# Reading an antibody interface on a bacterial thioredoxin family protein

An arginine in a surface loop sits at the centre of this site, flanked by a leucine and a run of mostly small residues. The target is a bacterial thioredoxin family protein, and the binder is an antibody Fv. Every structure and binding outcome here comes from computation, with nothing measured.

Target: MKIELLYFDGCPSYQALMPRLEALLAREGIEDEIELRQVETSEVAEDEGFLGSPTLRIDGEDVDPGAAARSDFGMKCRLYRSAEGAAGVPPEDWITEAVQRHKRKA

Starting design: VH: EVQLVQSGAEVKKPGSSVKVSCKASGYILNDYVSSWVRQAPGQGLEWMGEIFPSFGTVYYAQKFQGRVTITADESTSTAYMELSSLRSEDTAVYYCARGPVDSNALDYWGQGTLVTVSS VL: NFMLTQPHSVSESPGKTVTISCTRSSGNIKIGGVQWYQQRPGSAPTTVIYRYGERFSGVPDRFSGSIDSSSNSASLTISGLKTEDEADYYCQSLDVFLNAYVFGGGTKLTVL

Predicted starting complex, target first:
């Protein structure tokens, strides 16, 4: 399982996500390492399809179920919306579902 | 004491634009979502868009994409909604509302601004 | 996108209980959550219920909300009806794919 956390230094909320993500992966029995990747330029953000910091991908798929419809790429803070409102990190339920979905594909 | 006070009623001609203001007091404007909802006479509530100033993000309903602009001015504690290319079906009461970032509820509403579009 | 469908009107006698439904046409209603608003004639809406049925501050506990995933619907229940409850009621949800709020068509509650 490939786990990528993309970030932009101007938006430090990925730091709060890291320990929560590690704990979640441990609960799911996932031992794969988190690949932390900095997005340094607007050109890289466009090329990577970076919707903002943090972006979390499981086997190349964004944990946000609505991400495929978006094209607002850039060096920016990412807003995550759910039934519980807006936050700077993805809801844990989305991460859990993405991990479980990719386990089933294995 | 949370209050949202909107600008006064306006009468507009088709093809013109309107900009409605929403002055916030009792809270820091940029700590909350500012949302815009309209209600045509005898009709239901229709969401137009909202701004998350702390994230620098604005969302618009697809119906209004390209005609609506939502902004917030922290220095005056005022949110704005501008609707262009007005038509008679844009006649409505326009509400601003705020919401906590950690919920999708619009907890305090302005008094409404009647915009009438007539020739 | 999806629609939220509410009955056009409901009526009931004082002291009785009424339930107003809000059915989502597609996608799981729990993903967007549901807010409920009360609007009295000539007034701006006020919040009654949010998310999964949580009561907004200052709202009497005779107002309650619930979500039923099997029918893909939310319900606003008002027990011990009072004449002051006569109003229009709107449900609202978040479309997480469009990042947009969707309102139901509204329900006129008459207390006879």
């Amino acid at each position: 399982m490939k786990i990528e956390l993309l970030y932009f230094d101007g938006c430090p909320s990925y730091q709060a996500l890291m320990p929560r993500l590690e704990a979640l992966l441990a609960r799911e029995g996932i031992e794969d390492e988190i690949e932390l990747r900095q997005v340094e330029t607007s050109e890289v953000a466009e090329d990577e399809g970076f919707l903002g910091s943090p972006t979390l991908r499981i086997d190349g798929e964004d944990v946000d179920p609505g991400a495929a419809a978006r094209s607002d790429f850039g060096m920016k803070c990412r807003l995550y919306r759910s039934a519980e409102g807006a936050a700077g990190v993805p809801p844990e339920d989305w991460i859990t579902e993405a991990v479980q979905r990719h386990k089933r594909k294995a | 004491e949370v209050q949202l006070v909107q600008s006064g009623a306006e009468v507009k001609k088709p093809g013109s634009s309107v900009k409605v203001s929403c002055k916030a007091s009792g809270y820091i404007l940029n700590d909350y979502v500012s949302s815009w909802v309209r209600q045509a006479p005898g009709q239901g509530l229709e969401w137009m868009g909202e701004i998350f100033p702390s994230f620098g993000t604005v969302y618009y309903a697809q119906k209004f994409q390209g005609r609506v602009t939502i902004t917030a001015d922290e220095s005056t504690s005022t949110a704005y909604m501008e609707l262009s290319s007005l038509r008679s079906e844009d006649t409505a009461v326009y509400y601003c509302a705020r919401g906590p970032v950690d919920s999708n509820a619009l907890d305090y509403w302005g008094q409404g601004t009647l915009v009438t579009v007539s020739s | 996108n999806f629609m939220l469908t509410q009955p056009h009107s409901v009526s009931e006698s004082p002291g009785k209980t009424v339930t107003i439904s809000c059915t989502r046409s597609s996608g799981n209603i729990k993903i967007g959550g549901v807010q409920w608003y009360q609007q009295r004639p000539g007034s701006a809406p006020t919040t009654v219920i949010y998310r999964y049925g949580e009561r907004f501050s200052g709202v009497p506990d005779r107002f309650s909300g619930s979500i039923d995933s099997s029918s893909n619907s939310a319900s606003l229940t008002i027990s011990g009806l009072k004449t002051e409850d006569e109003a229009d009621y709107y449900c609202q949800s978040l479309d997480v794919f469009l990042n947009a709020y969707v309102f139901g068509g509204g329900t006129k509650l008459t207390v006879l």

Numbering runs sequentially along each chain rather than following an antibody scheme.

At the start, target Arg81 forms a salt bridge with heavy-chain Glu50 and hydrogen bonds with light-chain Tyr101 and the backbone of light-chain Asn99. Aromatic residues of CDR-H2 cover target Leu79, while CDR-H3 and CDR-L1 bond to the target backbone between Ser82 and Ala86. Each design modifies the best so far, the working design, and is compared with it.

## 1. Light-chain Leu94Phe

Light-chain Leu94Phe is predicted to impair binding. The CDR-L3 leucine rests against target Arg81 and Ser82, and the mutant cannot be placed reliably. A rigid ring may be too large for this spot, so leucine stays.

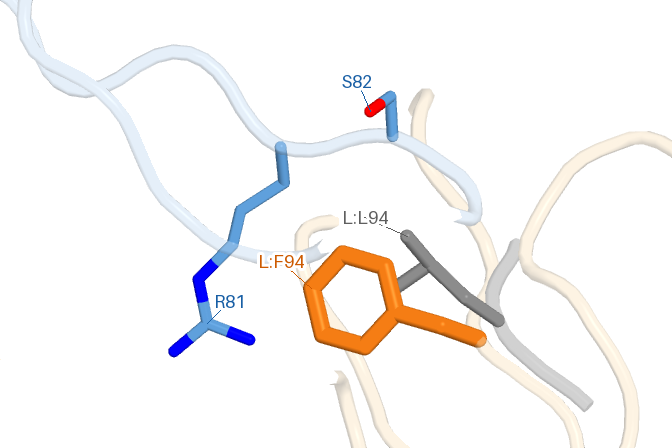
Light-chain Leu94Phe, with the old side chain gray, the new one orange, and target Arg81 and Ser82 blue. Here and below, any dashes link polar atoms that lie close in one sampled model; the text counts only contacts that most of the models share.

## 2. Heavy-chain Asp102Leu

Heavy-chain Asp102Leu leaves predicted binding about the same. The CDR-H3 aspartate only grazes target Glu84, Gly85 and Ala86, and leucine is similarly peripheral. Target Glu84 gains a salt bridge with light-chain Arg51 and a hydrogen bond with light-chain Tyr52, without net benefit. The mutation is not kept.

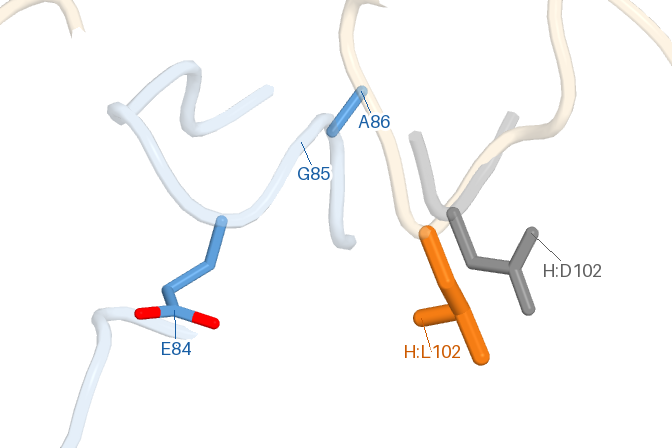
Heavy-chain Asp102Leu beside target Glu84, Gly85 and Ala86.

## 3. Heavy-chain Phe52Met/Asp102Pro

Heavy-chain Phe52Met/Asp102Pro is a poorer predicted binder and is dropped. The CDR-H2 phenylalanine lies against target Leu79, Arg81 and Ala86, whereas the mutant has no dependable bound model. Methionine may replace that flat surface badly, or proline may distort CDR-H3.

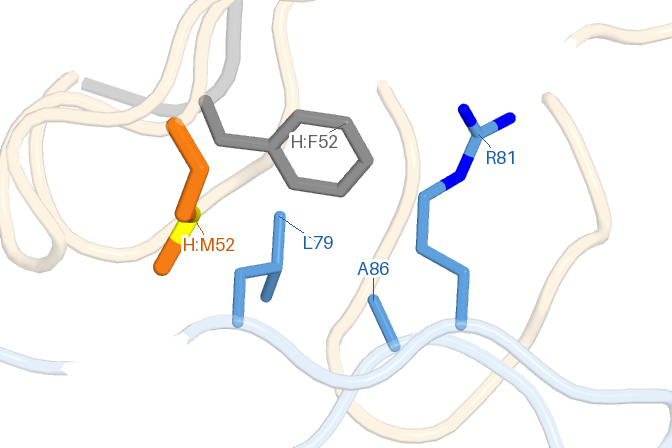
Heavy-chain Phe52Met with target Leu79, Arg81 and Ala86.

## 4. Heavy-chain Phe52Asp/light-chain Val96Gln

Heavy-chain Phe52Asp/light-chain Val96Gln is predicted to destabilize the complex severely and is discarded. No trustworthy arrangement emerges. The valine only brushes target Arg81 and Ser82, so trading the ring beside target Leu79 for a charge seems the likelier cause, though neither mutation is tested alone.

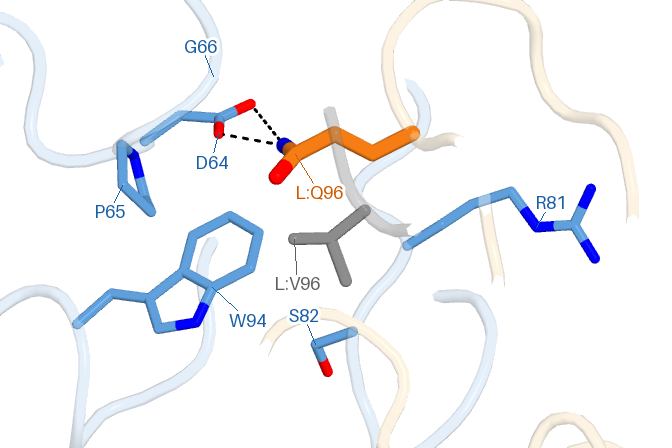
Light-chain Val96Gln with target Asp64, Pro65, Gly66, Arg81, Ser82 and Trp94.

## 5. Light-chain Arg51Asn

With light-chain Arg51Asn, the Fv is a poorer predicted binder. The CDR-L2 arginine leans on target Glu84, and the mutant's placement is uncertain. Short, neutral asparagine plausibly loses both reach and charge complementarity. Arginine remains.

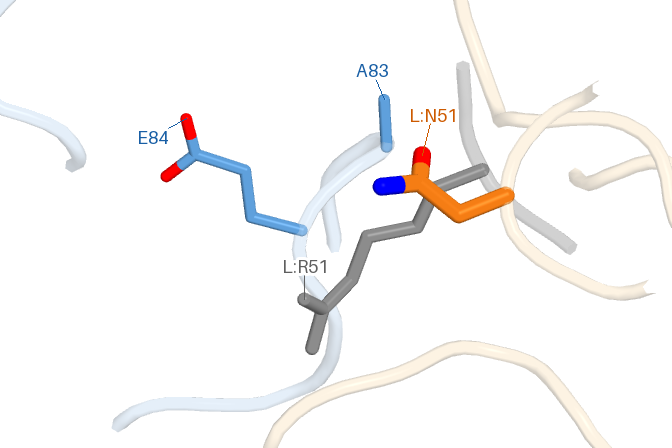
Light-chain Arg51Asn near target Ala83 and Glu84.

## 6. Heavy-chain Val101Leu/light-chain Tyr52Asn

Heavy-chain Val101Leu/light-chain Tyr52Asn is predicted to improve binding and becomes the working design. Leucine preserves the backbone hydrogen bond with target Ala86, but not valine's packing there. Asparagine gives up the tyrosine's contact with target Ala83, and light-chain Arg51 leaves target Glu84. These losses do not explain the gain.

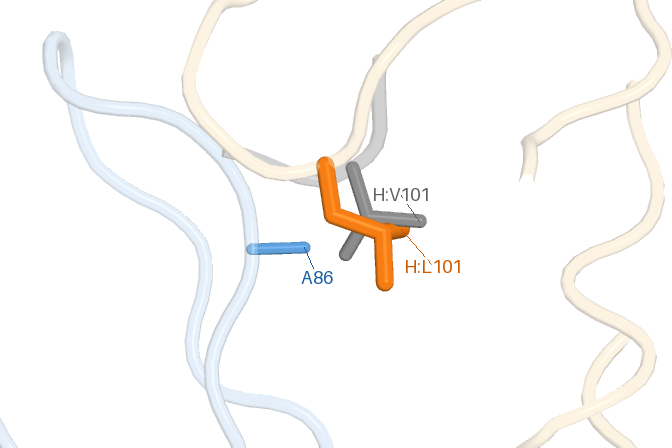
Heavy-chain Val101Leu next to target Ala86.

## 7. Heavy-chain Gly56Asp/light-chain Ile31Asp

Heavy-chain Gly56Asp/light-chain Ile31Asp is predicted to stabilize the complex, and both mutations carry forward. Heavy-chain position 56 has no persistent target contact before or after, and light-chain position 31 keeps its backbone bond with target Ala83. Added negative charge might suit the site's arginines, but the contacts offer no explanation.

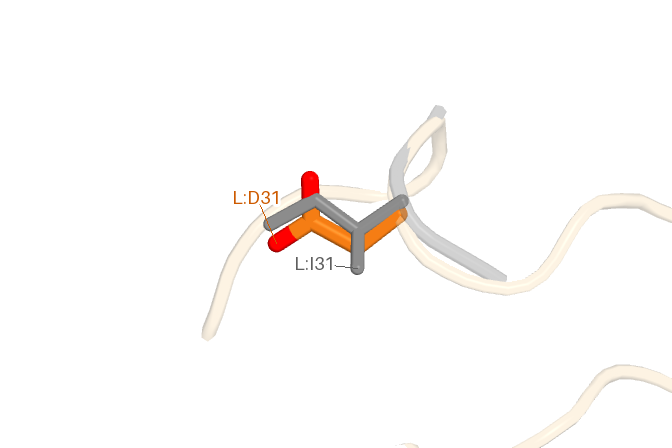
Light-chain Ile31Asp, with no target residue near enough to draw.

## 8. Heavy-chain Asn104Phe

Heavy-chain Asn104Phe gives a far poorer predicted binder. The CDR-H3 asparagine hydrogen bonds to the backbone of target Ser82, and with phenylalanine the complex cannot be modelled convincingly. The ring probably crowds a polar backbone while offering it no bonding partner. Asparagine stays.

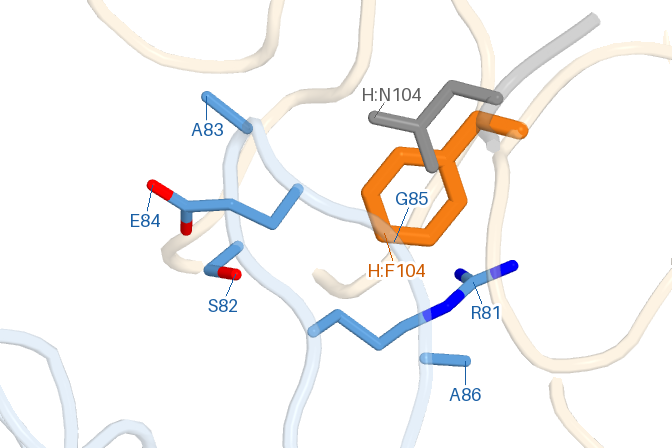
Heavy-chain Asn104Phe beside the target loop from Arg81 to Ala86.

## 9. Light-chain Asp31Asn

Predicted binding is essentially unchanged by light-chain Asp31Asn. The bond with target Ala83 survives, as expected for an interaction between backbones. Negative charge therefore seems unnecessary here, although the working design retains aspartate.

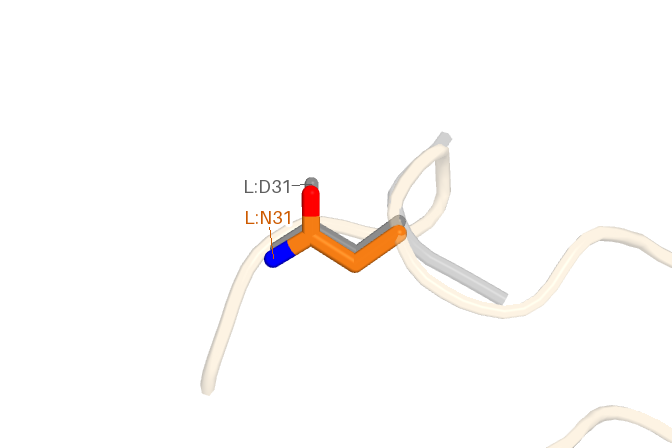
Light-chain Asp31Asn, with no target residue within drawing range.

## 10. Heavy-chain Phe55Tyr/Asn104Arg

Heavy-chain Phe55Tyr/Asn104Arg is a comparable predicted binder and is not adopted. Tyrosine keeps target Arg78 and Leu79 but exchanges Ala87 and Gly88 for Cys77. Arginine loses the bond to target Ser82 and lies against Ala83 and Gly85, close to the like charge of Arg81.

Elsewhere, heavy-chain Tyr59 gains a hydrogen bond to target Arg70, light-chain Asp31 loses its backbone bond, and CDR-L3 packing shifts. Gains and losses may cancel. Since arginine is tolerated here, size alone probably does not explain the phenylalanine result in design 8.

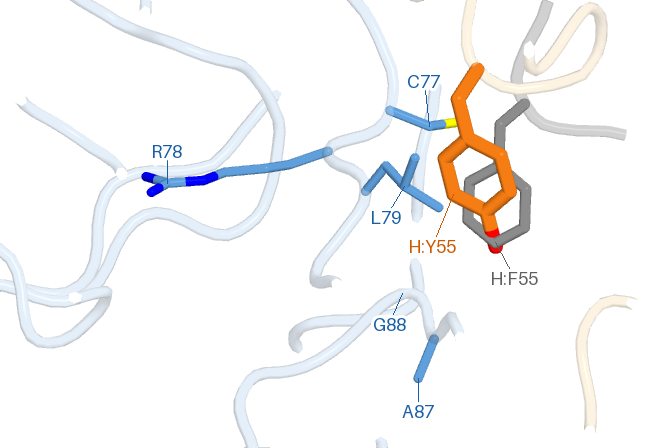
Heavy-chain Phe55Tyr with target Cys77, Arg78, Leu79, Ala87 and Gly88.

## 11. Heavy-chain Phe55Ser

Heavy-chain Phe55Ser is predicted neither to stabilize nor to destabilize the complex appreciably. Phenylalanine covers target Arg78, Leu79, Ala87 and Gly88, while serine merely skims Leu79, which also loses contact with heavy-chain Tyr59. The contacts do not show why this costs so little. Phenylalanine is retained, but looks dispensable.

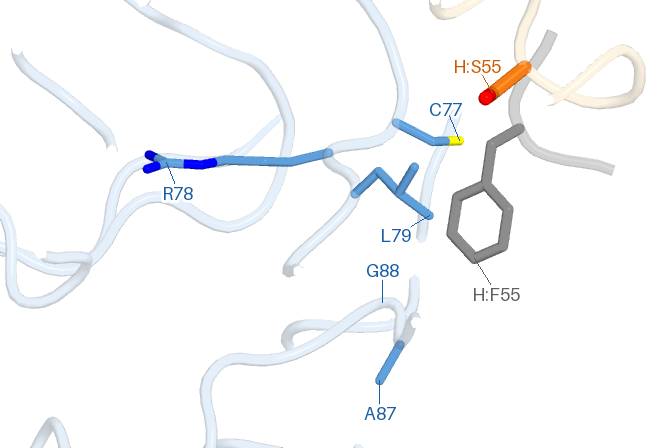
Heavy-chain Phe55Ser with target Cys77, Arg78, Leu79, Ala87 and Gly88.

## 12. Light-chain Phe97Ile/Tyr101Leu

Light-chain Phe97Ile/Tyr101Leu is a better predicted binder and takes over as the working design. Isoleucine sits on target Pro65 where phenylalanine met Gly66, and leucine forfeits tyrosine's hydrogen bond to target Arg81.

The backbone of target Gly66 now bonds with light-chain Asn99 and the backbone of light-chain Val96, and heavy-chain Leu101 settles against target Ala86. Smaller side chains may let CDR-L3 fit more closely, outweighing some lost packing on target Arg81 and Gly88. Neither mutation can take sole credit.

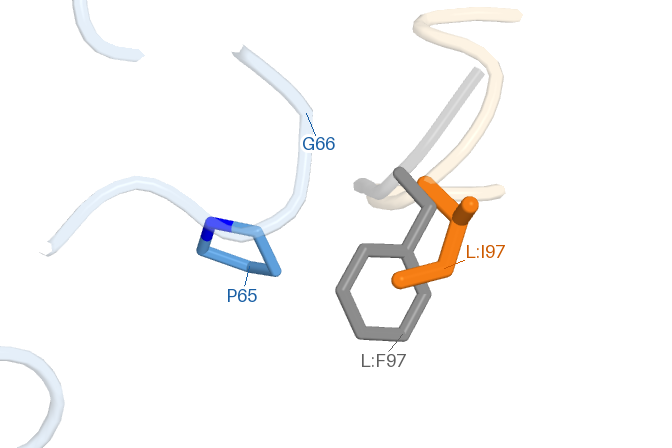
Light-chain Phe97Ile by target Pro65 and Gly66, with the old binder overlaid on the new pose.

## 13. Heavy-chain Tyr59Arg/Leu101Phe

Heavy-chain Tyr59Arg/Leu101Phe makes little difference to predicted binding and is set aside. Arginine replaces tyrosine's packing on target Arg70 and Leu79 with a like charge near Arg70. Phenylalanine keeps leucine's backbone bond and packing at target Ala86. A new hydrogen bond between heavy-chain Asn104 and target Arg81 may help compensate.

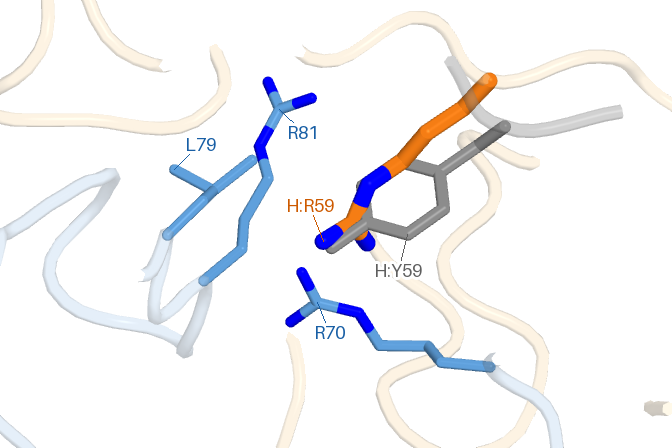
Heavy-chain Tyr59Arg among target Arg70, Leu79 and Arg81.

## 14. Heavy-chain Val33Ala

Heavy-chain Val33Ala is predicted to improve binding and joins the working design. Neither residue at this CDR-H1 position consistently touches the target, but heavy-chain Asn104 gains a hydrogen bond to target Arg81. The effect is presumably indirect, with alanine leaving its neighbours room to adjust.

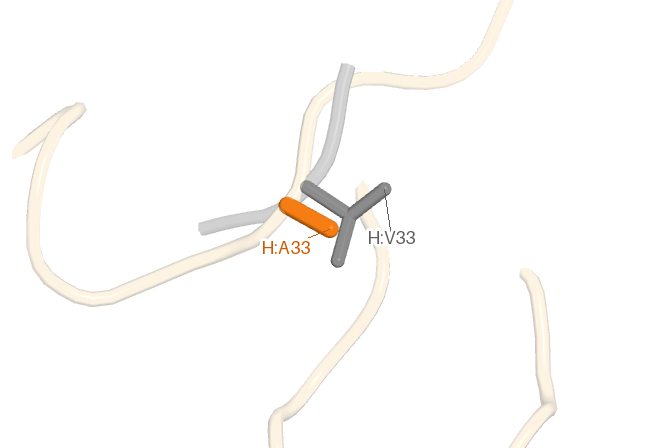
Heavy-chain Val33Ala, with no target residue close enough to show.

## 15. Heavy-chain Asp56Trp/Asp102Asn

Heavy-chain Asp56Trp/Asp102Asn is predicted to impair binding greatly and is rejected. In the working design, heavy-chain Asp56 makes a backbone hydrogen bond to target Lys76, which tryptophan lacks. Heavy-chain Tyr59 also loses target Arg70, and heavy-chain Phe55 loses target Cys77, although some packing returns on target Arg81 and Gly88.

Asparagine grazes target Glu84 and Gly85 just as aspartate does. That suggests the bulky tryptophan disturbs CDR-H2, though the pair cannot prove it.

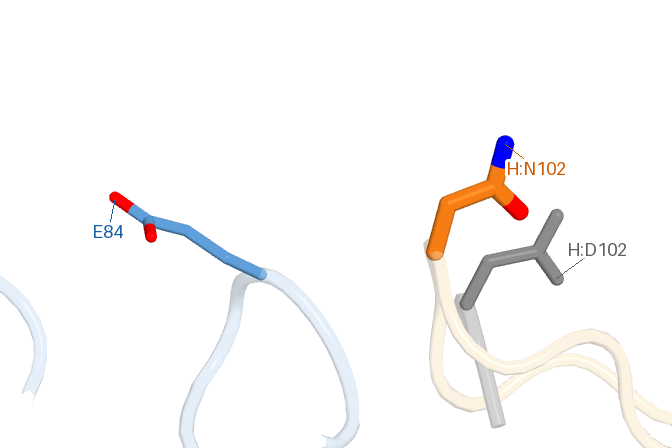
Heavy-chain Asp102Asn near target Glu84.

## What this target wants

Design 14 is the best overall and a far better predicted binder than the start. It carries heavy-chain Val33Ala/Gly56Asp/Val101Leu and light-chain Ile31Asp/Tyr52Asn/Phe97Ile/Tyr101Leu.

Final design: VH: EVQLVQSGAEVKKPGSSVKVSCKASGYILNDYASSWVRQAPGQGLEWMGEIFPSFDTVYYAQKFQGRVTITADESTSTAYMELSSLRSEDTAVYYCARGPLDSNALDYWGQGTLVTVSS VL: NFMLTQPHSVSESPGKTVTISCTRSSGNIKDGGVQWYQQRPGSAPTTVIYRNGERFSGVPDRFSGSIDSSSNSASLTISGLKTEDEADYYCQSLDVILNALVFGGGTKLTVL

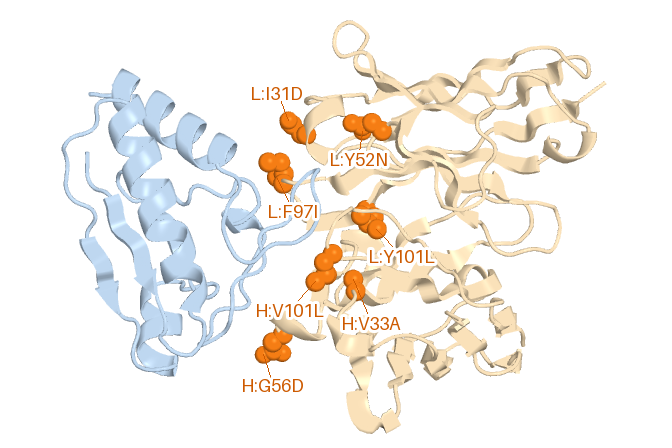
The final complex, with the target pale blue, the binder pale orange, and side chains that differ from the start as orange spheres.

The predictions favor enclosing target Arg81 with both polar and nonpolar partners. Heavy-chain Glu50, never varied, supplies the negative charge, and heavy-chain Asn104 supplies a small hydrogen-bonding amide. An aromatic ring at heavy-chain 52 and leucine at light-chain 94 provide the packing.

Around that centre, the models favor hydrogen bonds to exposed target backbone: heavy-chain 101 to Ala86, light-chain 31 to Ala83, and light-chain 96 and 99 to Gly66. Heavy-chain 101 accepts several hydrophobic residues, and light-chain 31 takes aspartate or asparagine. Alanine at heavy-chain 33 is favored, as is the aliphatic pair at light-chain 97 and 101. Heavy-chain 55 need not be aromatic, despite its broad contact.

The predictions argue against phenylalanine at light-chain 94 or heavy-chain 104 and, at least in the starting context, asparagine at light-chain 51. On the less direct evidence of paired mutations, they also discourage replacing heavy-chain Phe52 or exchanging heavy-chain Asp56 for tryptophan.